# Mutating a minibinder against repressor protein CI

The site on repressor protein CI posed a mixed chemical problem. Leucines and aromatic rings on its helices lay alongside amides, hydroxyls and charged groups, so a binder had to cover nonpolar surface without stranding polar atoms. The starting point was a 65-residue minibinder built around two helices.

Target sequence: MSDNSELNKKIFAKNLNYYMTTNNKTQSDLVTDLNLTASTVSDWANGKKYPRVDKMQLLADYFGILKSDLTEEHETSKMTDDIELQEYLEELKNRSELRMLFSLTKGATKEDVEKAVRIIEALKKDE

Starting binder: SNYYEGMTEEDAFELMIRQFENALKDVIEMEMSDEEAEETLKNTLKIAVEQFLDWREYKRREAEQ

In silico complex, binder last:
Amino acid sequence: MSDNSELNKKIFAKNLNYYMTTNNKTQSDLVTDLNLTASTVSDWANGKKYPRVDKMQLLADYFGILKSDLTEEHETSKMTDDIELQEYLEELKNRSELRMLFSLTKGATKEDVEKAVRIIEALKKDE
Amino acid sequence: SNYYEGMTEEDAFELMIRQFENALKDVIEMEMSDEEAEETLKNTLKIAVEQFLDWREYKRREAEQ
């Protein structure tokens, strides 16, 4: 019955992150706008939990989409192995925006995360 | 299929960057601990890169039609 429960959480998390980004909404925005807890939204976005039907409808209404847009897999969700991922990121490293992302795909440490935060903040202030 | 319809490579790349930038905003605004921040940024980056590669596969299949 629920043998694919981990897959469903991953599919939902990917869709949630997509619709948050395309609607210019952060997890913090969902917490505020929908009167949800930070832990609930974080668990959904990280694929740790799957919302109940009432919360699924709440999210669908918020984004102006169907519940199936959140629950169904869009295109093939292929898990790229580490080699393929690294080869692709090498192709994109000529883009200046990739340096921070590139370092995180190699196994981020706490220091890498802190450095990435500072770099992004500095770039946003210059723009 | 409608996820990626009409999306250029520049659009897909911008979405990947924006996902990560939004995760950084959340780390700050939700006052995440170092451990929560690391988990959030790593998971968000993984998802963002996976979705970019999914877009590439969609475009490859579209070109074969």
């Amino acid at each position: 019955m629920s043998d694919n429960s981990e897959l469903n959480k991953k599919i939902f998390a990917k869709n949630l992150n997509y619709y948050m980004t395309t609607n210019n909404k952060t997890q913090s925005d969902l917490v505020t706008d929908l009167n949800l807890t930070a832990s609930t939204v974080s668990d959904w976005a990280n694929g740790k939990k799957y919302p109940r039907v009432d919360k699924m409808q709440l999210l669908a209404d918020y984004f102006g989409i169907l519940k199936s847009d959140l629950t169904e897999e869009h295109e093939t969700s292929k898990m790229t192995d580490d080699i393929e991922l690294q080869e692709y990121l090498e192709e994109l490293k000529n883009r200046s925006e990739l340096r921070m992302l590139f370092s995180l795909t190699k196994g981020a440490t706490k220091e890498d995360v802190e450095k990435a935060v500072r770099i992004i903040e500095a770039l946003k202030k210059d723009e | 299929s409608n996820y990626y319809e009409g999306m250029t490579e520049e659009d897909a790349f911008e979405l990947m960057i924006r996902q990560f930038e939004n995760a950084l905003k959340d780390v700050i605004e939700m006052e995440m601990s170092d451990e929560e921040a690391e988990e959030t940024l790593k998971n968000t980056l993984k998802i963002a890169v996976e979705q970019f590669l999914d877009w590439r596969e969609y475009k490859r299949r579209e070109a074969e039609q």

Every structure, and every verdict on whether binding rose, fell or held, came from computation rather than measurement. Each trial mutated the parent sequence, meaning the best design up to that point. Mutated positions belong to the binder, and the residues they touch belong to the target.

## Trial 1: M to L at position 16, V to A at position 49

The binder's M16 had no steady contact, and V49 rested on the target's L85. With both mutations in place, predicted binding was stronger than for the starting design, and this became the parent sequence. L16 and A49 both packed against Y88. The smaller alanine may have let the second helix settle closer, although the leucine could equally have supplied the gain.

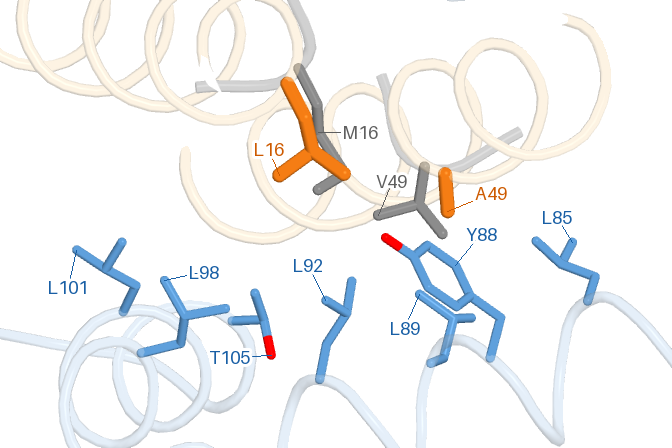
Positions 16 (M to L) and 49 (V to A) near the target's L85 and Y88, with old side chains gray, new ones orange and target residues blue. Dashes in these pictures mark polar contacts in a single prediction; some don't hold up in repeat predictions, and the text doesn't count them.

## Trial 2: Y to I at position 3, T to N at position 40

Y3, in a binder loop, hydrogen-bonded to N15 and packed on Y18, Y19 and H74, while T40 only grazed Q27 and N46. The mutated binder appeared in the model to bind more tightly and became the parent sequence. I3 kept Y18 and H74 but gave up N15 and Y19. N40 hydrogen-bonded to Q27, and this pairing of amides may have outweighed those losses.

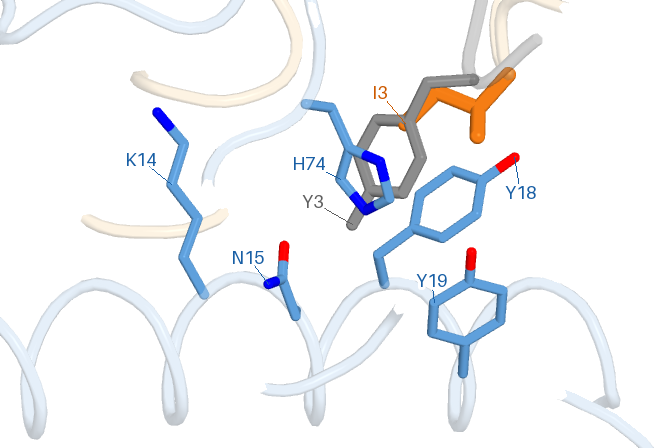
Y to I at position 3, with the target's N15, Y18, Y19 and H74.

## Trial 3: I to V at position 28, L to M at position 45

I28 lay against V113 and E114, and L45 against L89 and F102. The variant probably bound about equally, by prediction, and was not kept. V28 retained both partners, while M45 held F102 and traded L89 for T105. These conservative swaps seemed to cover the surface comparably.

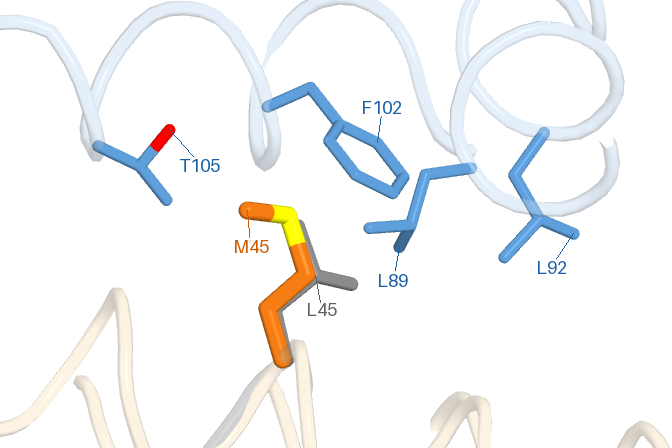
L to M at position 45, with the target's L89, F102 and T105.

## Trial 4: E to K at position 31, E to Q at position 38

E31 had no steady partner, and E38 brushed T105, K106 and G107. For this variant, binding was expected to stay level with the parent sequence, which was retained. K31 also found no partner. Q38 packed on T105 and K106 and hydrogen-bonded to the T105 backbone, perhaps merely replacing a bond to water.

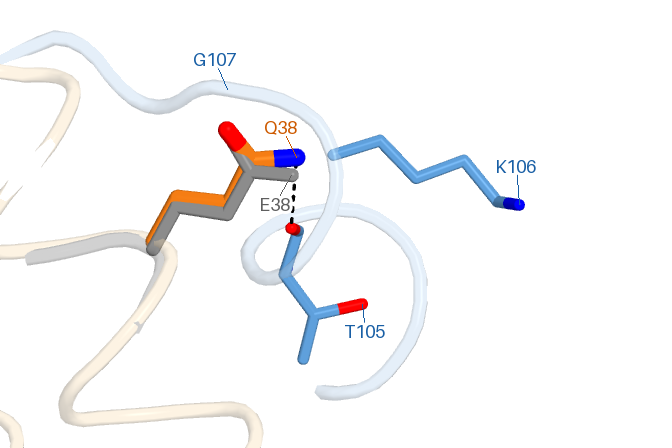
E to Q at position 38, with the target's T105, K106 and G107.

## Trial 5: D to E at position 26, E to Y at position 38

The binder's D26 hydrogen-bonded to the target's T26 and to the backbone of Q27 and S28, while E38 made only glancing contact around K106. Per the model, these mutations probably lowered affinity sharply, and they were discarded. The longer E26 bonded only to Q27, and Y38 lay across T105, K106 and G107. A disturbed polar network or an ill-fitting ring could have been responsible.

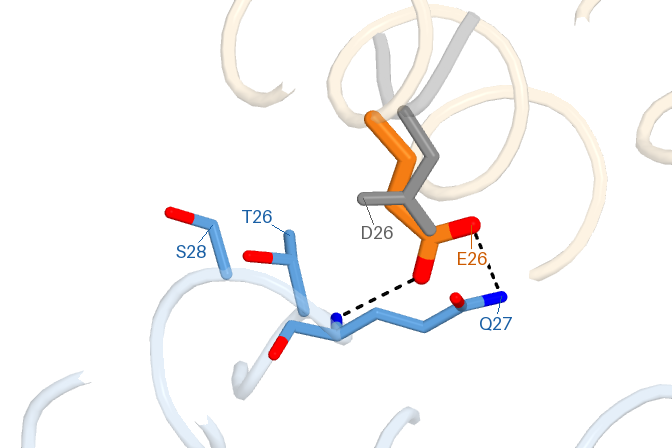
D to E at position 26, with the target's T26, Q27 and S28.

## Trial 6: F to L at position 20, L to N at position 45

F20 packed on L101 and T105, and L45 on L89 and F102. In comparison to the parent sequence, the variant showed no change in predicted affinity and was set aside. L20 touched L98 and L101, and N45 touched only F102. Tolerance of an amide suggested that position 45 need not be strictly hydrophobic.

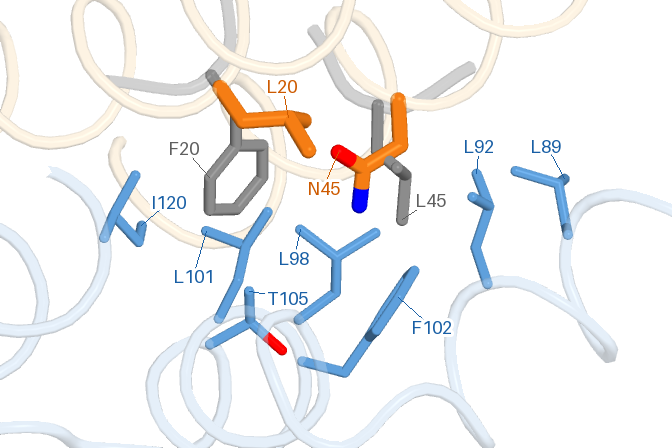
F to L at position 20 and L to N at position 45, with the target's L89, L98, L101 and F102.

## Trial 7: R to F at position 56, Y to P at position 58

R56 formed a salt bridge with E91, and Y58 rested on T76. With these mutations in place, predicted binding was far weaker, and the parent sequence stood. The binder could not be placed reliably, so its new contacts were unknown. Phenylalanine cannot form a salt bridge and proline tends to break helices; either could have contributed.

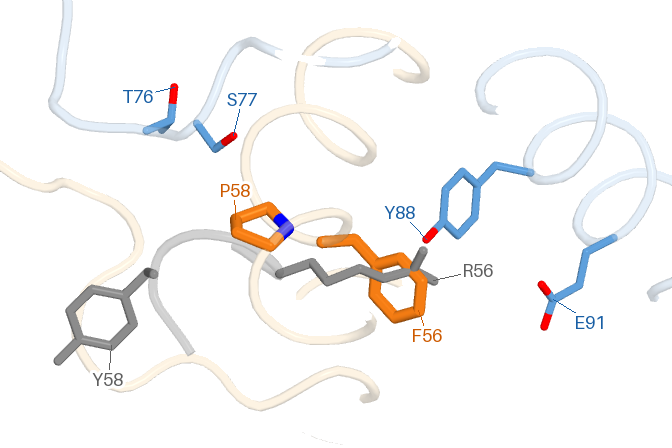
R to F at position 56 and Y to P at position 58, with the target's T76 and E91.

## Trial 8: D to E at position 26, E to I at position 57

D26 again started out bonded to the target's T26, Q27 and S28, while E57 skimmed T76 and K78. The mutated binder appeared in the model to bind just as tightly and was not adopted. E26 bonded to Q27 as in trial 5, and I57 packed on E75 and M79. This cast suspicion on Y38 for the earlier drop, unless I57 was masking a cost of E26.

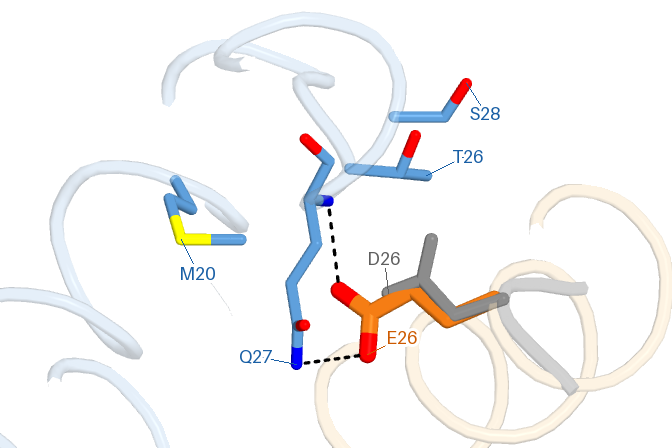
D to E at position 26, beside the target's T26, Q27 and S28.

## Trial 9: R to K at position 18, N to S at position 40

R18 packed on T21 and hydrogen-bonded to its backbone, and N40 bonded to Q27. The variant was predicted to bind about equally, leaving the parent sequence unchanged. K18 kept only the packing, and S40 scarcely reached N46. Both hydrogen bonds thus seemed dispensable, which weakened the case that the Q27 bond explained trial 2.

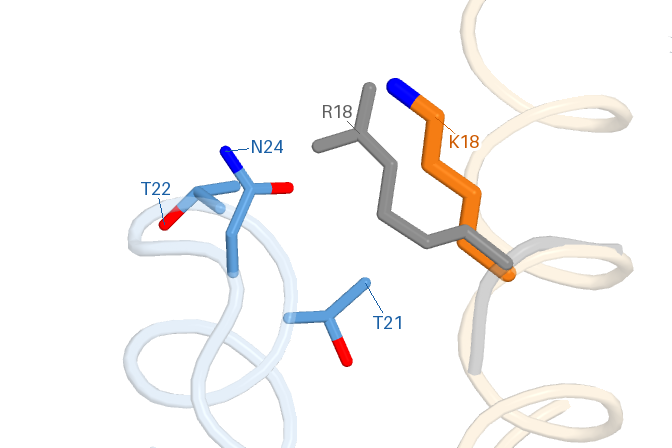
R to K at position 18, with the target's T21, T22 and N24.

## Trial 10: A to F at position 49, L to I at position 53, R to Q at position 61

A49 sat against Y88 and L89, L53 spanned T80, E84 and Y88, and R61 touched T76. With all three mutated, binding was expected to decrease greatly, and the variant was rejected. F49 reached L89, L92 and F102 but left Y88, I53 kept only Y88, and Q61 had no steady partner. The ring may have wedged the helices apart, though the other losses confounded that reading.

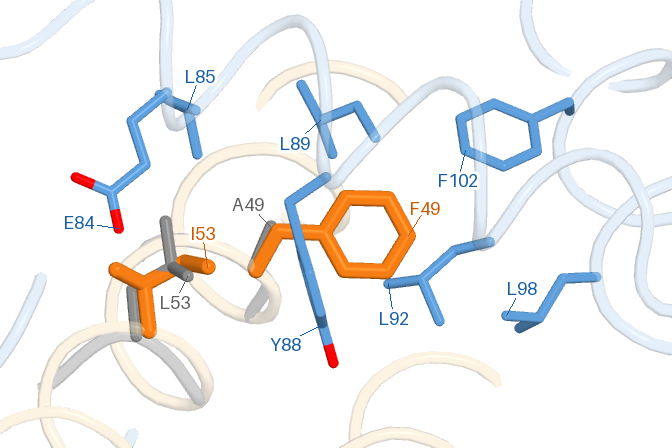
A to F at position 49 and L to I at position 53, with the target's E84, Y88, L89, L92 and F102.

## Trial 11: I to Q at position 17, D to T at position 54

I17 grazed L98, while D54 formed a salt bridge with K14 and a hydrogen bond with S77. Per the model, the mutations probably lowered affinity, so they were dropped. Q17 barely met E97 and L98, and T54 hydrogen-bonded to K14 and packed on E75. Losing the charge pair was a plausible cause, since a neutral hydroxyl attracts lysine less strongly than a carboxylate does.

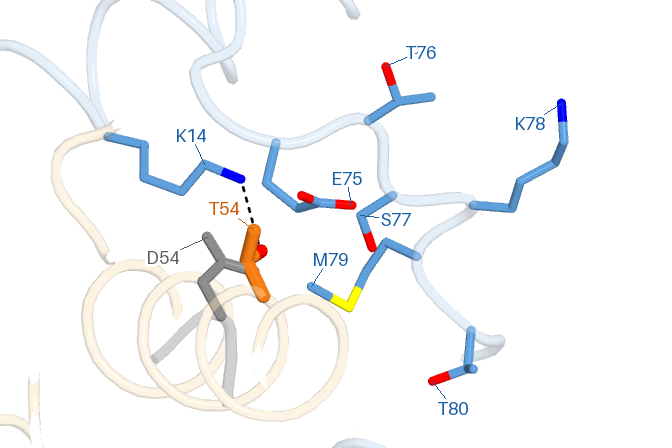
D to T at position 54, with the target's K14, E75 and S77.

## Trial 12: E to M at position 38, L to I at position 53

E38 lay lightly against the loop at K106, and L53 covered T80, E84 and Y88. Compared with the parent sequence, the variant showed a loss of predicted affinity and was not kept. M38 packed on K106, while I53 again touched only Y88. Isoleucine branches near the backbone and may have lacked leucine's reach, but a nonpolar residue at 38 was also suspect.

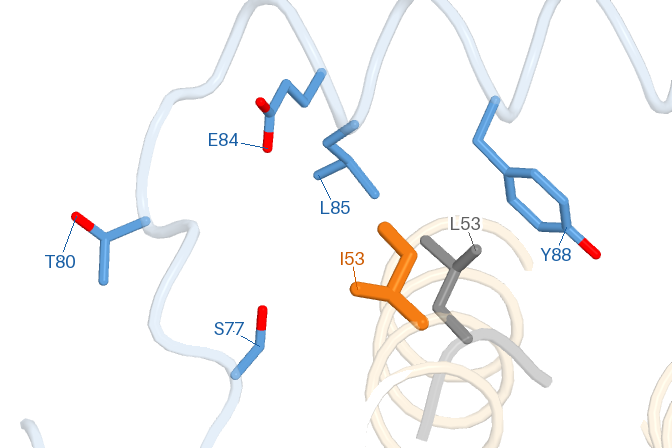
L to I at position 53, with the target's T80, E84 and Y88.

## Trial 13: N to H at position 22, L to F at position 24, L to I at position 45

N22 touched T26, L24 lay on V113, A116 and V117, and L45 met L89 and F102. With the three mutations in place, predicted binding was stronger, and the variant became the parent sequence. H22 hydrogen-bonded to the target's N24 and packed on its K25 and T26, while I45 kept F102. F24 bridged two target helices, touching L101 and L104 on one and V113, A116 and I120 on the other. Fuller coverage of this nonpolar groove was a likely contributor.

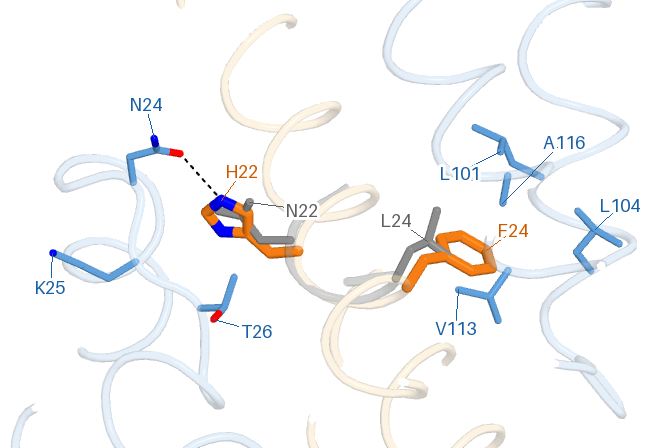
N to H at position 22 and L to F at position 24, with the target's N24, K25, L101, L104 and V113.

## Trial 14: N to S at position 40, A to R at position 49

N40 now bonded to both Q27 and N46, and A49 remained against Y88 and L89. The mutated binder appeared in the model to bind less tightly and was discarded. S40 hardly touched either amide, R49 kept only Y88, and the binder's K46 and E50 lost the target's L85. Because S40 had been tolerated in trial 9, the likelier cause was a long, charged arginine in a close nonpolar contact.

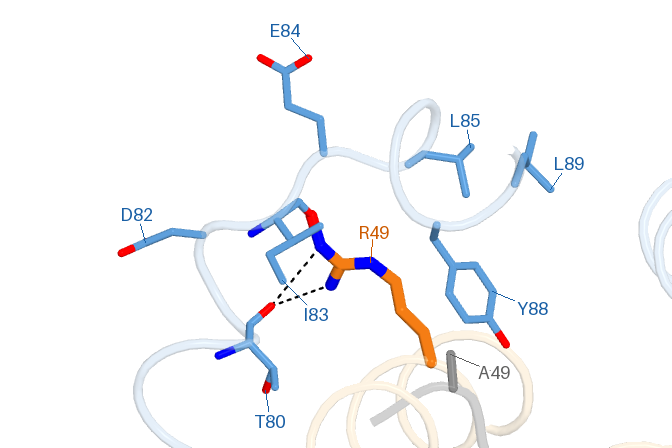
A to R at position 49, with the target's L85, Y88 and L89.

## Trial 15: N to S at position 2, E to D at position 14

N2 brushed E75 and T76, and E14 sat near the like-charged E127. The variant was predicted to bind better and became the parent sequence. S2 only skimmed H74, whereas D14 packed on K125 and hydrogen-bonded to its backbone. The binder's I17 also gained L123. The shorter acid may have eased repulsion and helped engage the target's C-terminal end.

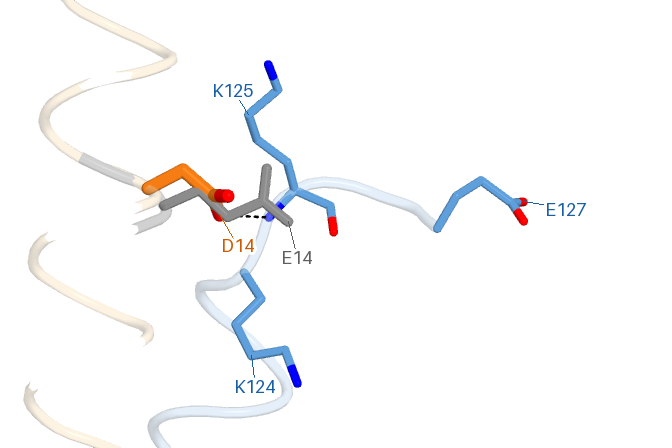
E to D at position 14, with the target's K124, K125 and E127.

## Trial 16: F to L at position 24, I to E at position 45

F24 spanned the groove from L101 to I120, and I45 rested on F102. For this variant, binding was expected to decrease, so the parent sequence stayed. L24 withdrew to V113, A116 and V117. E45 gained a salt bridge with K93 but lay against L89, F102 and T105. The result supported a role for the ring at 24, although partly burying a charge could also have been costly.

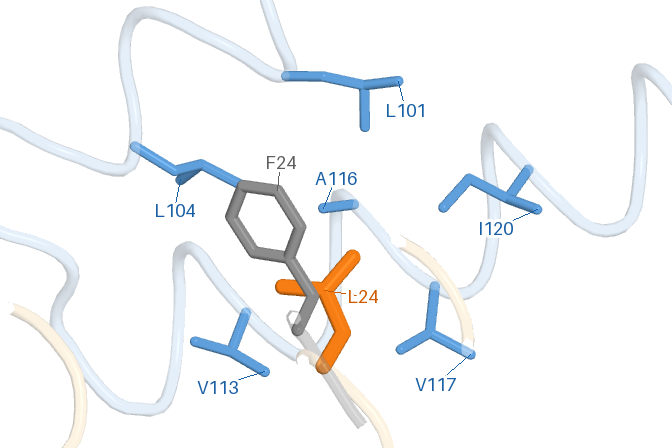
F to L at position 24, with the target's L101, L104, V113, A116, V117 and I120.

## Trial 17: R to H at position 18, F to W at position 24, D to T at position 26

R18 now lay against the like-charged K124 and bonded to the K125 backbone, F24 occupied the groove, and D26 hydrogen-bonded to Q27. Per the model, the mutations probably lowered affinity, and none was kept. H18 and the binder's T26 retained packing but no hydrogen bonds, and W24 lost L101. Tryptophan may have been too bulky, or the missing bonds may have mattered.

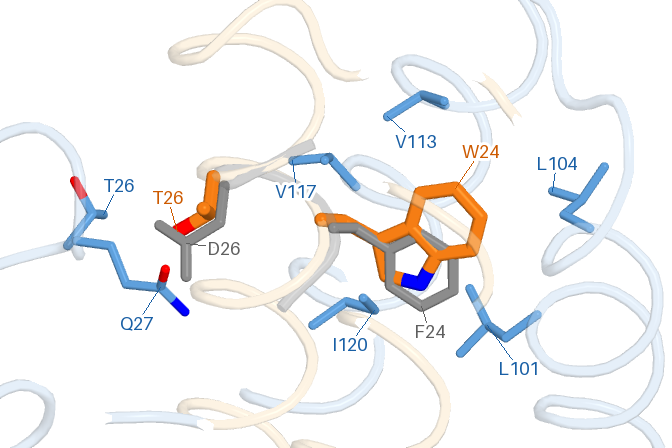
F to W at position 24 and D to T at position 26, with the target's Q27, L101, L104 and I120.

## Trial 18: F to R at position 20, E to D at position 39, L to A at position 41

F20 packed on F102, E39 formed a salt bridge with K48, and L41 rested on T105. Against the parent sequence, the variant showed a loss of predicted affinity and was rejected. D39 preserved the salt bridge, but R20 put a charged side chain against L101, and A41 barely reached T105. Poorer nonpolar packing seemed the likeliest explanation.

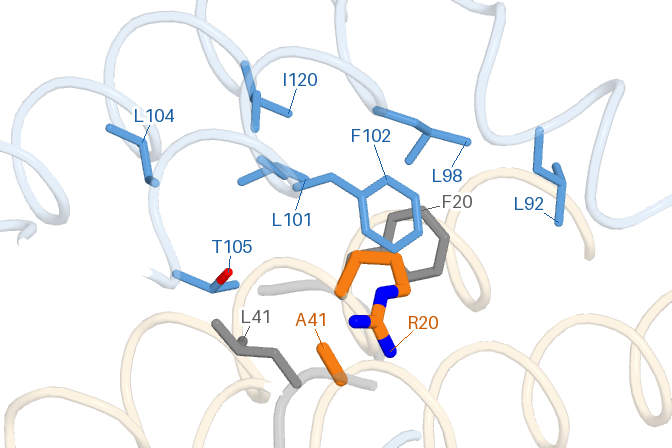
F to R at position 20 and L to A at position 41, with the target's L101, F102 and T105.

## What the target wants from a binder

The best design came from trial 15 and also carried the mutations of trials 1, 2 and 13. It was predicted to bind far better than the starting design, with a confidently modelled interface.

Final binder: SSIYEGMTEEDAFDLLIRQFEHAFKDVIEMEMSDEEAEENLKNTIKIAAEQFLDWREYKRREAEQ

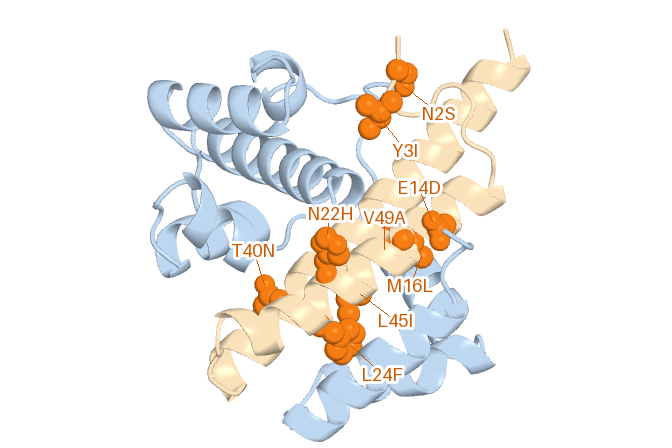
The final complex, with the target pale blue, the binder pale orange and side chains that differ from the start as orange spheres.

The predictions favored nonpolar side chains matched to the available space: phenylalanine at binder position 24 in the groove between the target's L101 and I120, alanine at 49 against Y88 and L89, leucine at 53 along E84 and Y88, and phenylalanine or leucine at 20. Leucine at 16 and isoleucine at 3 also accompanied gains, while position 45 accepted varied neutral residues.

Around this core, they favored acids at binder positions 14, 26 and 54, facing the target's K125, Q27 and K14, and histidine at 22 beside the target's N24 and K25. Position 38 fared best with glutamate or glutamine.

The changes to avoid, by prediction, were bulk at 49, isoleucine at 53, tryptophan at 24, tyrosine or methionine at 38, charges at 20, 45 or 49, and proline within the second helix. Since every trial combined mutations, each of these single-position preferences remained an inference.